The target is a transcriptional regulator from Actinomadura.

Target sequence: MNLDPVIHTPARLQIVSLLATATEAEFAFVRDSLDMSDSVVSKHAGALEKAGYIEIRKGYVGKRPRTWFKLTKEGRRAFDEYVTNLQQIVGRPLTDTARTDR

Starting binder: MSAEEFEEKLMREAAKEYRRELKKIREEAEKLKKIMDPEIVELLALYAFVEAIYRIMKKLKEKLANQ

Folding the sequences together gives this model.
């Protein structure tokens, strides 16, 4: 199947999906949104950075170190292709067969 | 409240909402694995995660535009 192996894990797909809809996301926002530990976020963000799909920016707010993630242009392209390929495999968008609560 | 504080509040709320959606999707997937091929169920769950992010971020953007 044509599913990018870097993106094709629950954790990394969720991270990339979140970044695809945001200008930039702080580490804590990603961790809390996806219910991950610090180490899990760091591991997967590292893999995505190595692939060239995200940029990791470090800085400070006051005296507190902060980390932000941003999807690169290549990461955006890879994500869009991944979603297209996933849709083809499942045949249709998930609509009337698996309704989730709003 | 400042614009920055308001945005941060809305981002925290969106994170909580998405976390609830993730829990629901995982729970439904476990039920479906009892009656369907687990590999297919995982693919459906992955797609549902993407749909949930789109929906929640759309609501966030609407709330920011209304303030």
């Amino acid at each position: 199947m044509n599913l990018d192996p870097v993106i094709h894990t629950p954790a990394r797909l969720q991270i990339v999906s979140l970044l695809a809809t945001a200008t930039e996301a702080e580490f804590a926002f990603v961790r809390d949104s996806l219910d991950m530990s610090d180490s899990v976020v760091s591991k997967h963000a590292g893999a995505l950075e190595k692939a060239g799909y995200i940029e990791i920016r470090k800085g400070y707010v006051g005296k507190r170190p902060r980390t932000w993630f941003k999807l690169t242009k290549e990461g955006r392209r890879a994500f869009d292709e991944y979603v297209t390929n996933l849709q083809q495999i499942v045949g249709r968008p998930l609509t009337d067969t698996a309704r989730t609560d709003r | 409240m400042s614009a920055e504080e308001f945005e941060e509040k809305l981002m925290r709320e969106a994170a909580k909402e998405y976390r609830r959606e993730l829990k629901k999707i995982r729970e439904e997937a476990e039920k479906l694995k009892k009656i369907m091929d687990p590999e297919i169920v995982e693919l459906l769950a992955l797609y549902a995660f993407v749909e949930a992010i789109y929906r929640i971020m759309k609501k966030l953007k609407e709330k920011l535009a209304n303030q």

All structures and binding effects here were computed, so however plausible they look, they are predictions and not measurements.

## Step 1: E17R/R19L

E17R/R19L — predicted call: no difference. Binder position 17, in the first helix, had no lasting target contact either way. R19 had hydrogen-bonded to the target's D32 backbone and rested against D35, while leucine only grazed S33 and D35. That loss had no evident cost, and the parent stayed.

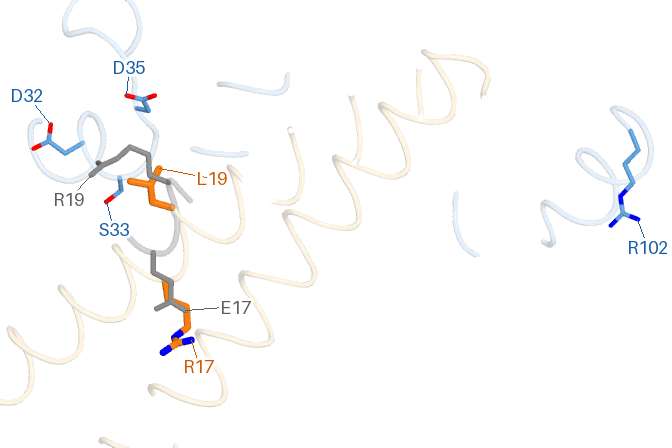
R19L and E17R near target D32, S33 and D35, with old side chains gray, new ones orange and target residues blue. These views use one predicted model apiece and draw its polar contacts as dashes; only those that persist from model to model count as bonds in the text.

## Step 2: Y47L/Y54M

The Y47L/Y54M variant's modelled grip on the target was tighter than before, making it the parent. Both substitutions were in the second helix. L47 kept tyrosine's contacts with target L86 and Q87 but lost P93, L94 and the Q87 hydrogen bond. Position 54 shifted from target T21 to F79, which binder V50 also reached. Less bulky side chains may have let the helix settle against this largely nonpolar surface.

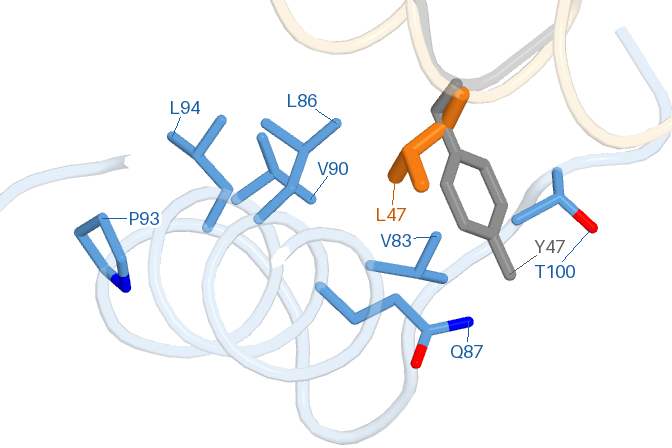
Y47L beside target L86, Q87, P93 and L94.

## Step 3: F49H/L60F

F49H/L60F on the target: a probable wash in the model. F49 had only brushed target Q14, and histidine found no stable partner. Position 60 lay against target F29 with either side chain, so the ring added no new partner. Neither substitution was kept.

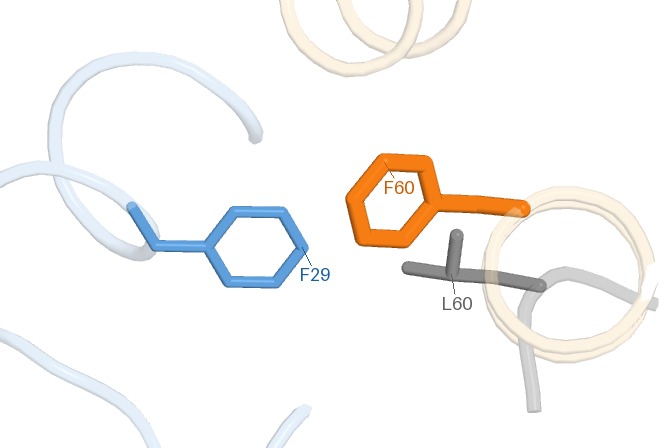
L60F beside target F29.

## Step 4: L46Y/A48H

L46Y/A48H — computed call: no difference. Tyrosine retained leucine's contacts with target P10 and L13 and extended to H8, while position 48 stayed out of the interface. There seemed to be room for a ring at 46, but no evident reward, and the parent stood.

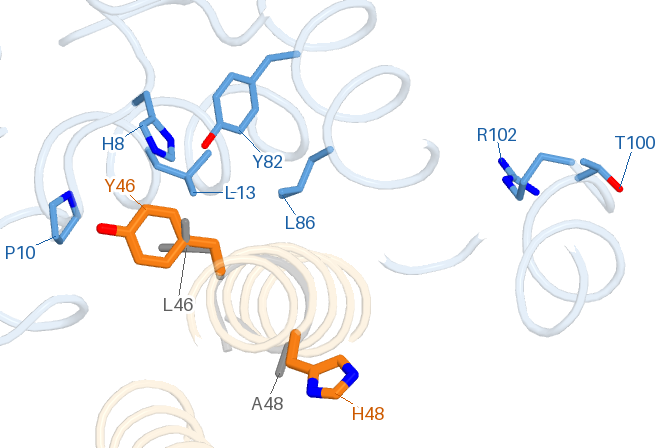
L46Y and A48H with target H8, P10 and L13.

## Step 5: L46I/E51S

The L46I/E51S variant's predicted grip was looser than before, and it was dropped. It could not be placed reliably on the target, leaving its contacts unknown. L46 had covered target P10 and L13, whereas E51 had no regular partner. Isoleucine's branch near the backbone may have fitted poorly, or serine may have weakened the helix.

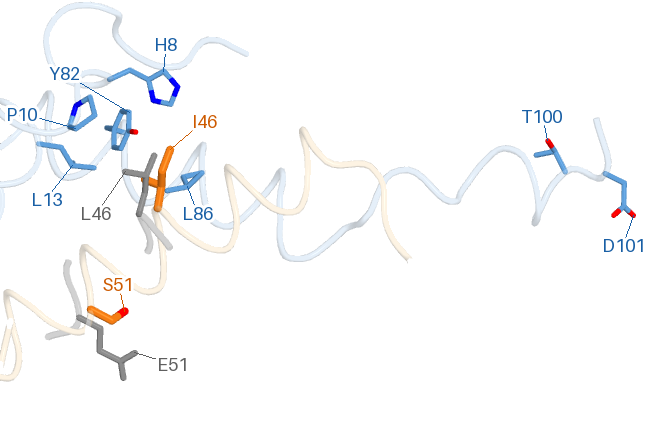
L46I and E51S with target P10, L13 and L86.

## Step 6: M57H

M57H on the target: a probable large improvement, as modelled, and the new parent. Methionine had touched target L18, T21 and F29. Histidine sat against T21 and A22 and hydrogen-bonded to the T21 backbone. Meanwhile, the binder's Y18 gave up a hydrogen bond to target Q14 and met the target's L18. In this background, histidine may have helped both by pairing with the backbone and by making room for that tyrosine.

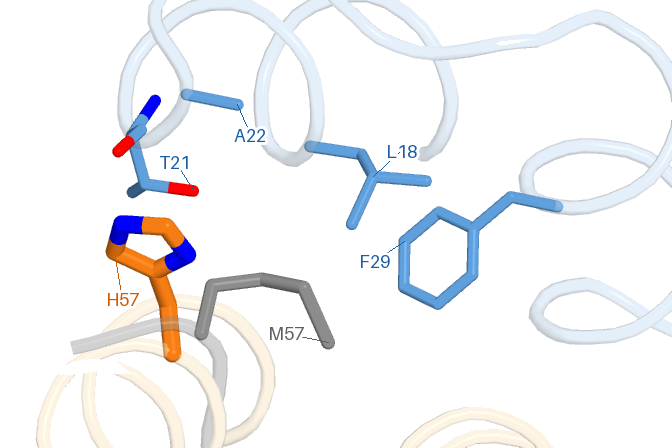
M57H among target L18, T21, A22 and F29.

## Step 7: L43Y/F49Q

L43Y/F49Q — predicted call: better. Leucine had touched target L86 and V90, while the longer tyrosine spanned L3, H8, L86 and I89. Glutamine stayed against target Q14 and added hydrogen bonds to it and to the P10 backbone, which phenylalanine's ring could not offer. Either substitution could have helped, and both were carried forward.

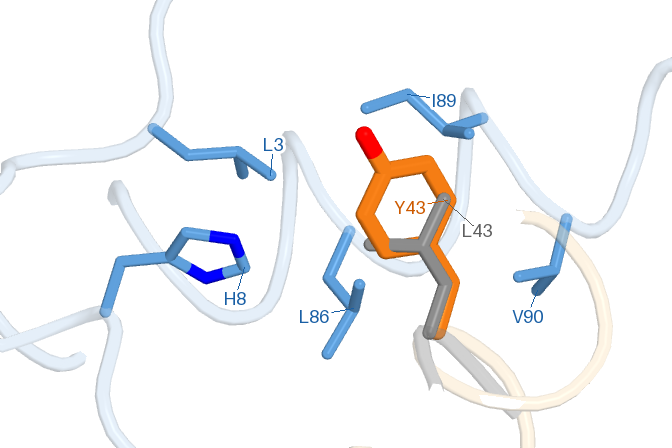
L43Y among target L3, H8, L86, I89 and V90.

## Step 8: V50W/K61W

The V50W/K61W variant's computed grip was far looser than before, with no trustworthy bound arrangement, so it was discarded. V50 had nestled against target L13 and F79, and K61 had just skimmed T21. Crowding by tryptophan at the central position 50 was a plausible cause, though W61 could have contributed.

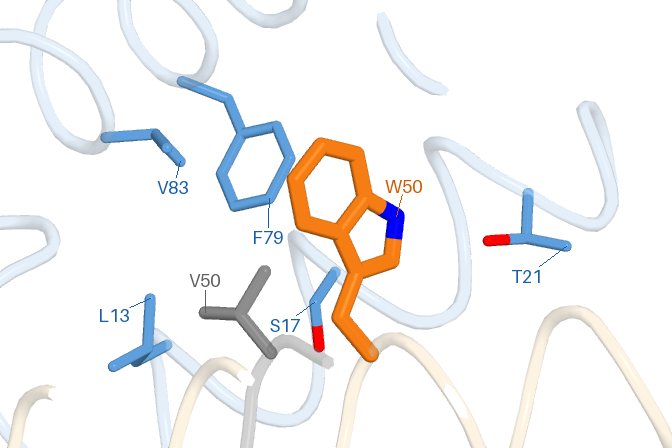
V50W near target L13, S17 and F79.

## Step 9: L44I/K61N

L44I/K61N on the target: a probable improvement in the model, and both were kept. Position 44 still touched target V90, and 61 still only skimmed T21. Binder H57 gained target F29 but lost its hydrogen bond to the T21 backbone. These contacts did not explain the gain.

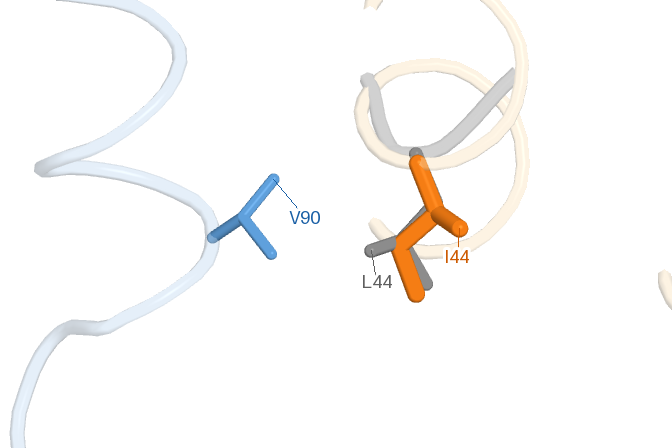
L44I beside target V90.

## Step 10: E51Y/H57M

E51Y/H57M — modelled call: far worse. Y51 formed a new hydrogen bond to target Q87, and methionine traded target A22 for L18. The binder's Y18 lost the target's L18 and F29 and returned to bonding with Q14. M57 and Y18 may have been competing for the same patch, though Y51 could not be cleared of blame. The parent stayed.

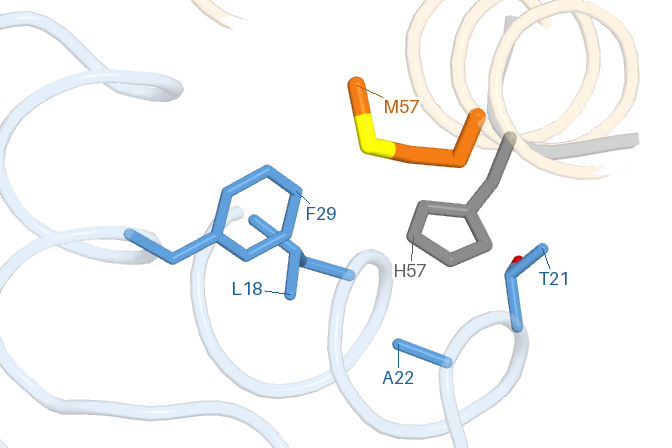
H57M among target L18, T21, A22 and F29.

## Step 11: A15R/H57M

The A15R/H57M variant's predicted grip was far looser than before, and it was set aside. Alanine had fitted against target D32 and S33, whereas arginine kept only D32, without a salt bridge. Methionine again took target L18, and the binder's Y18 lost L18, F29 and S33. The repeat strengthened the suspicion that M57 and Y18 suited each other poorly.

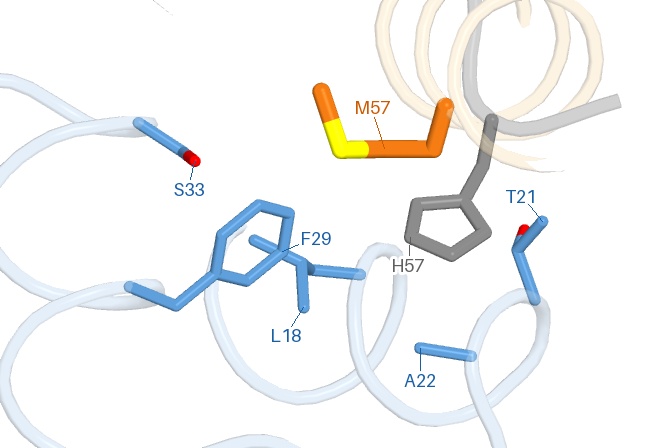
H57M with target L18, T21, F29 and S33.

## Step 12: L47Y/Q49F

L47Y/Q49F on the target: a probable large impairment, as computed, so the parent stood. Tyrosine added target V90 and a Q87 hydrogen bond to leucine's contacts, while phenylalanine touched target Q14 but could not bond to it. Both reversed substitutions from earlier gains, supporting L47 and Q49 as a pair without showing which mattered more.

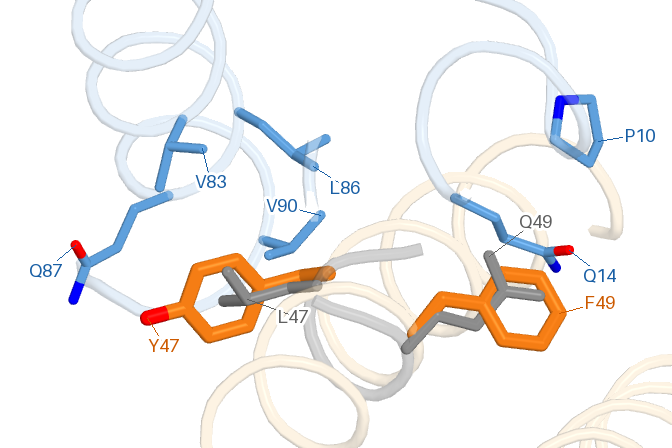
L47Y and Q49F with target Q14, L86, Q87 and V90.

## Step 13: A15T/Y18R

A15T/Y18R — predicted call: worse. Threonine made only glancing contact with target D32 and S33, where alanine had sat close. Arginine hydrogen-bonded to S33 but abandoned tyrosine's contacts with target L18 and F29. Binder R19 gained a salt bridge to target D35, yet the polar gains apparently failed to offset the poorer packing. Neither substitution was kept.

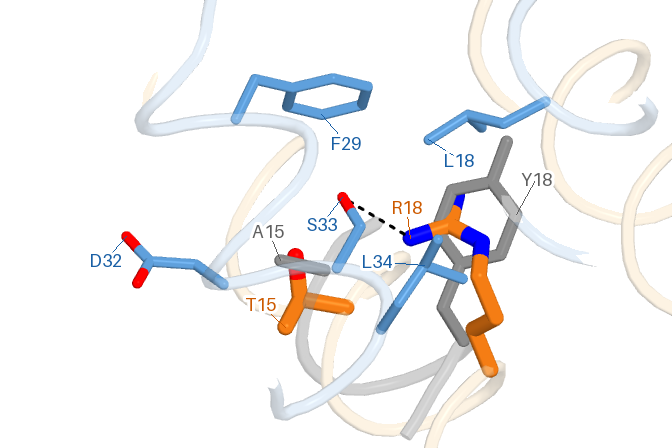
Y18R and A15T near target L18, F29, D32 and S33.

## Step 14: I44L/I53V

The I44L/I53V variant's modelled grip was looser than before, and the parent stayed. Position 44 held target V90 either way. Valine, a carbon shorter than isoleucine, kept target S17 and L18 but no longer reached Q14. That made position 53 the likelier cause, although it was not tested alone.

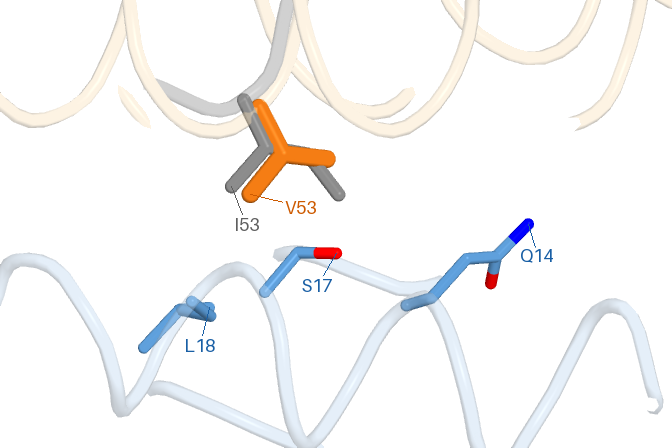
I53V beside target Q14, S17 and L18.

## Step 15: Y18I/H57M

Y18I/H57M on the target: a probable improvement in the model, and the new parent. Isoleucine kept only target S33, vacating L18 and F29, and methionine lay against both while giving up T21 and A22. H57M had featured in large predicted losses with Y18 present. Its different showing here suggested that the patch could accommodate the tyrosine or the methionine, but not comfortably both.

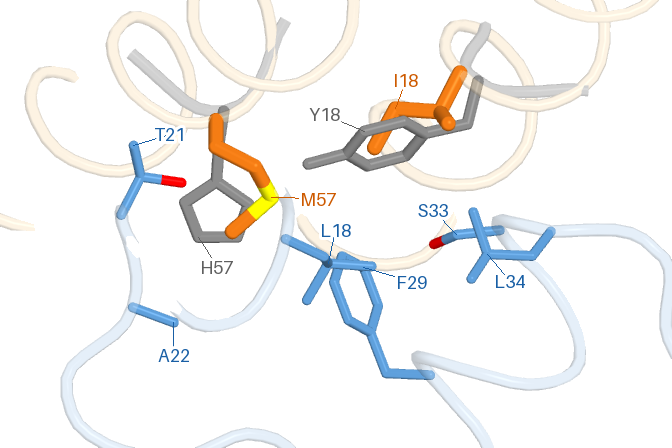
H57M and Y18I around target L18, F29 and S33.

## Step 16: M11Q/V50I

M11Q/V50I — computed call: no difference. Glutamine touched target F29 as methionine had. I50 added target V83 to L13 and F79, but binder L22 lost target Q14 and binder L46 lost target P10. The changes may have cancelled, and the parent remained.

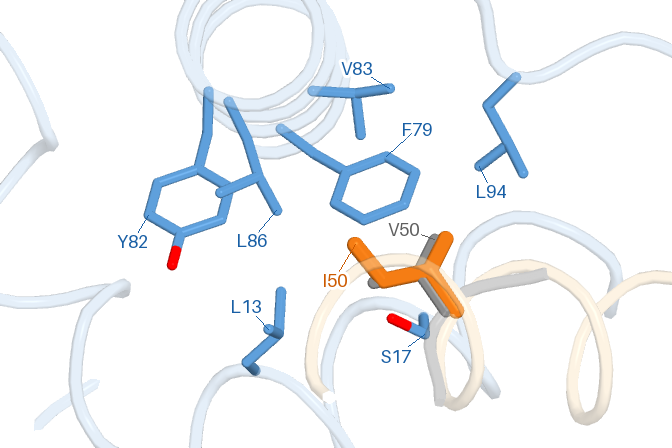
V50I among target L13, F79 and V83.

## Step 17: I44L/M57L

The I44L/M57L variant's predicted grip was no tighter or looser than before, and it was not adopted. L44 still met target V90, although binder L47 lost that contact. L57 covered target L18 and F29 like methionine and added T21, suggesting that either nonpolar side chain could serve alongside binder I18.

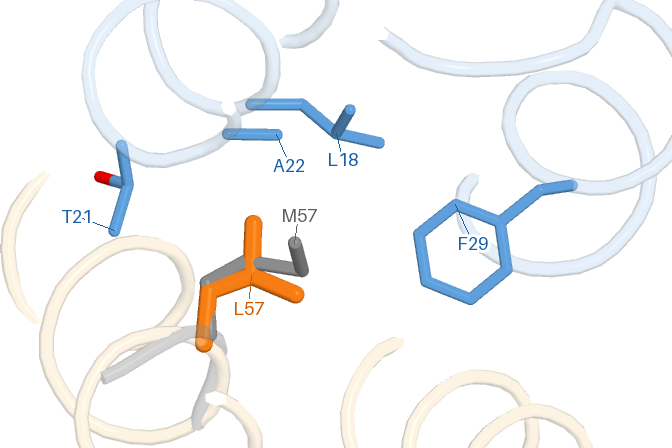
M57L among target L18, T21 and F29.

## What the predictions favor

The best design came from step 15 and carried Y18I/L43Y/L44I/Y47L/F49Q/Y54M/K61N, with position 57 back at methionine. It was predicted to bind far better than the start, with a confidently modelled interface.

Final binder: MSAEEFEEKLMREAAKEIRRELKKIREEAEKLKKIMDPEIVEYIALLAQVEAIMRIMKKLNEKLANQ

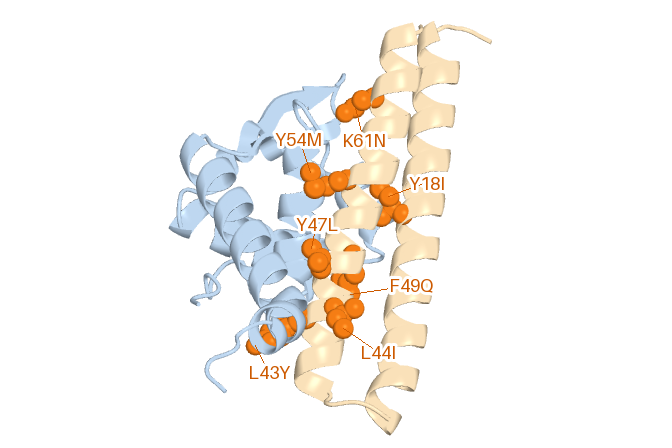
The final complex, with the target pale blue, the binder pale orange and side chains that differ from the start as orange spheres.

The predictions favored a mostly nonpolar second helix. Binder Y43 reached across target L3, H8, L86 and I89, while I44 and L47 covered V90, L86 and Q87. Binder L46, V50, I53 and M54 followed the surface around target P10, L13, S17, L18 and F79. Medium-sized side chains suited this stretch, with polar partners at its margins: binder Q49 for target Q14, and N61 for the T21 backbone. On the first helix, a small A15 fitted against target D32 and S33, and R19 bonded to the backbone there, though it appeared replaceable.

Binder positions 18 and 57 were best chosen together. Y18 suited H57, while I18 with M57 did better still, and L57 seemed an adequate stand-in.

The combination most clearly to avoid was Y18 with M57. The predictions also cautioned against tryptophan at 50 and 61, larger residues at 15, isoleucine at 46, valine at 53 and restoring the rings at 47 and 49, although each was tested only as part of a pair. An added hydrogen bond was no guarantee of better predicted binding, and overall fit appeared to matter more.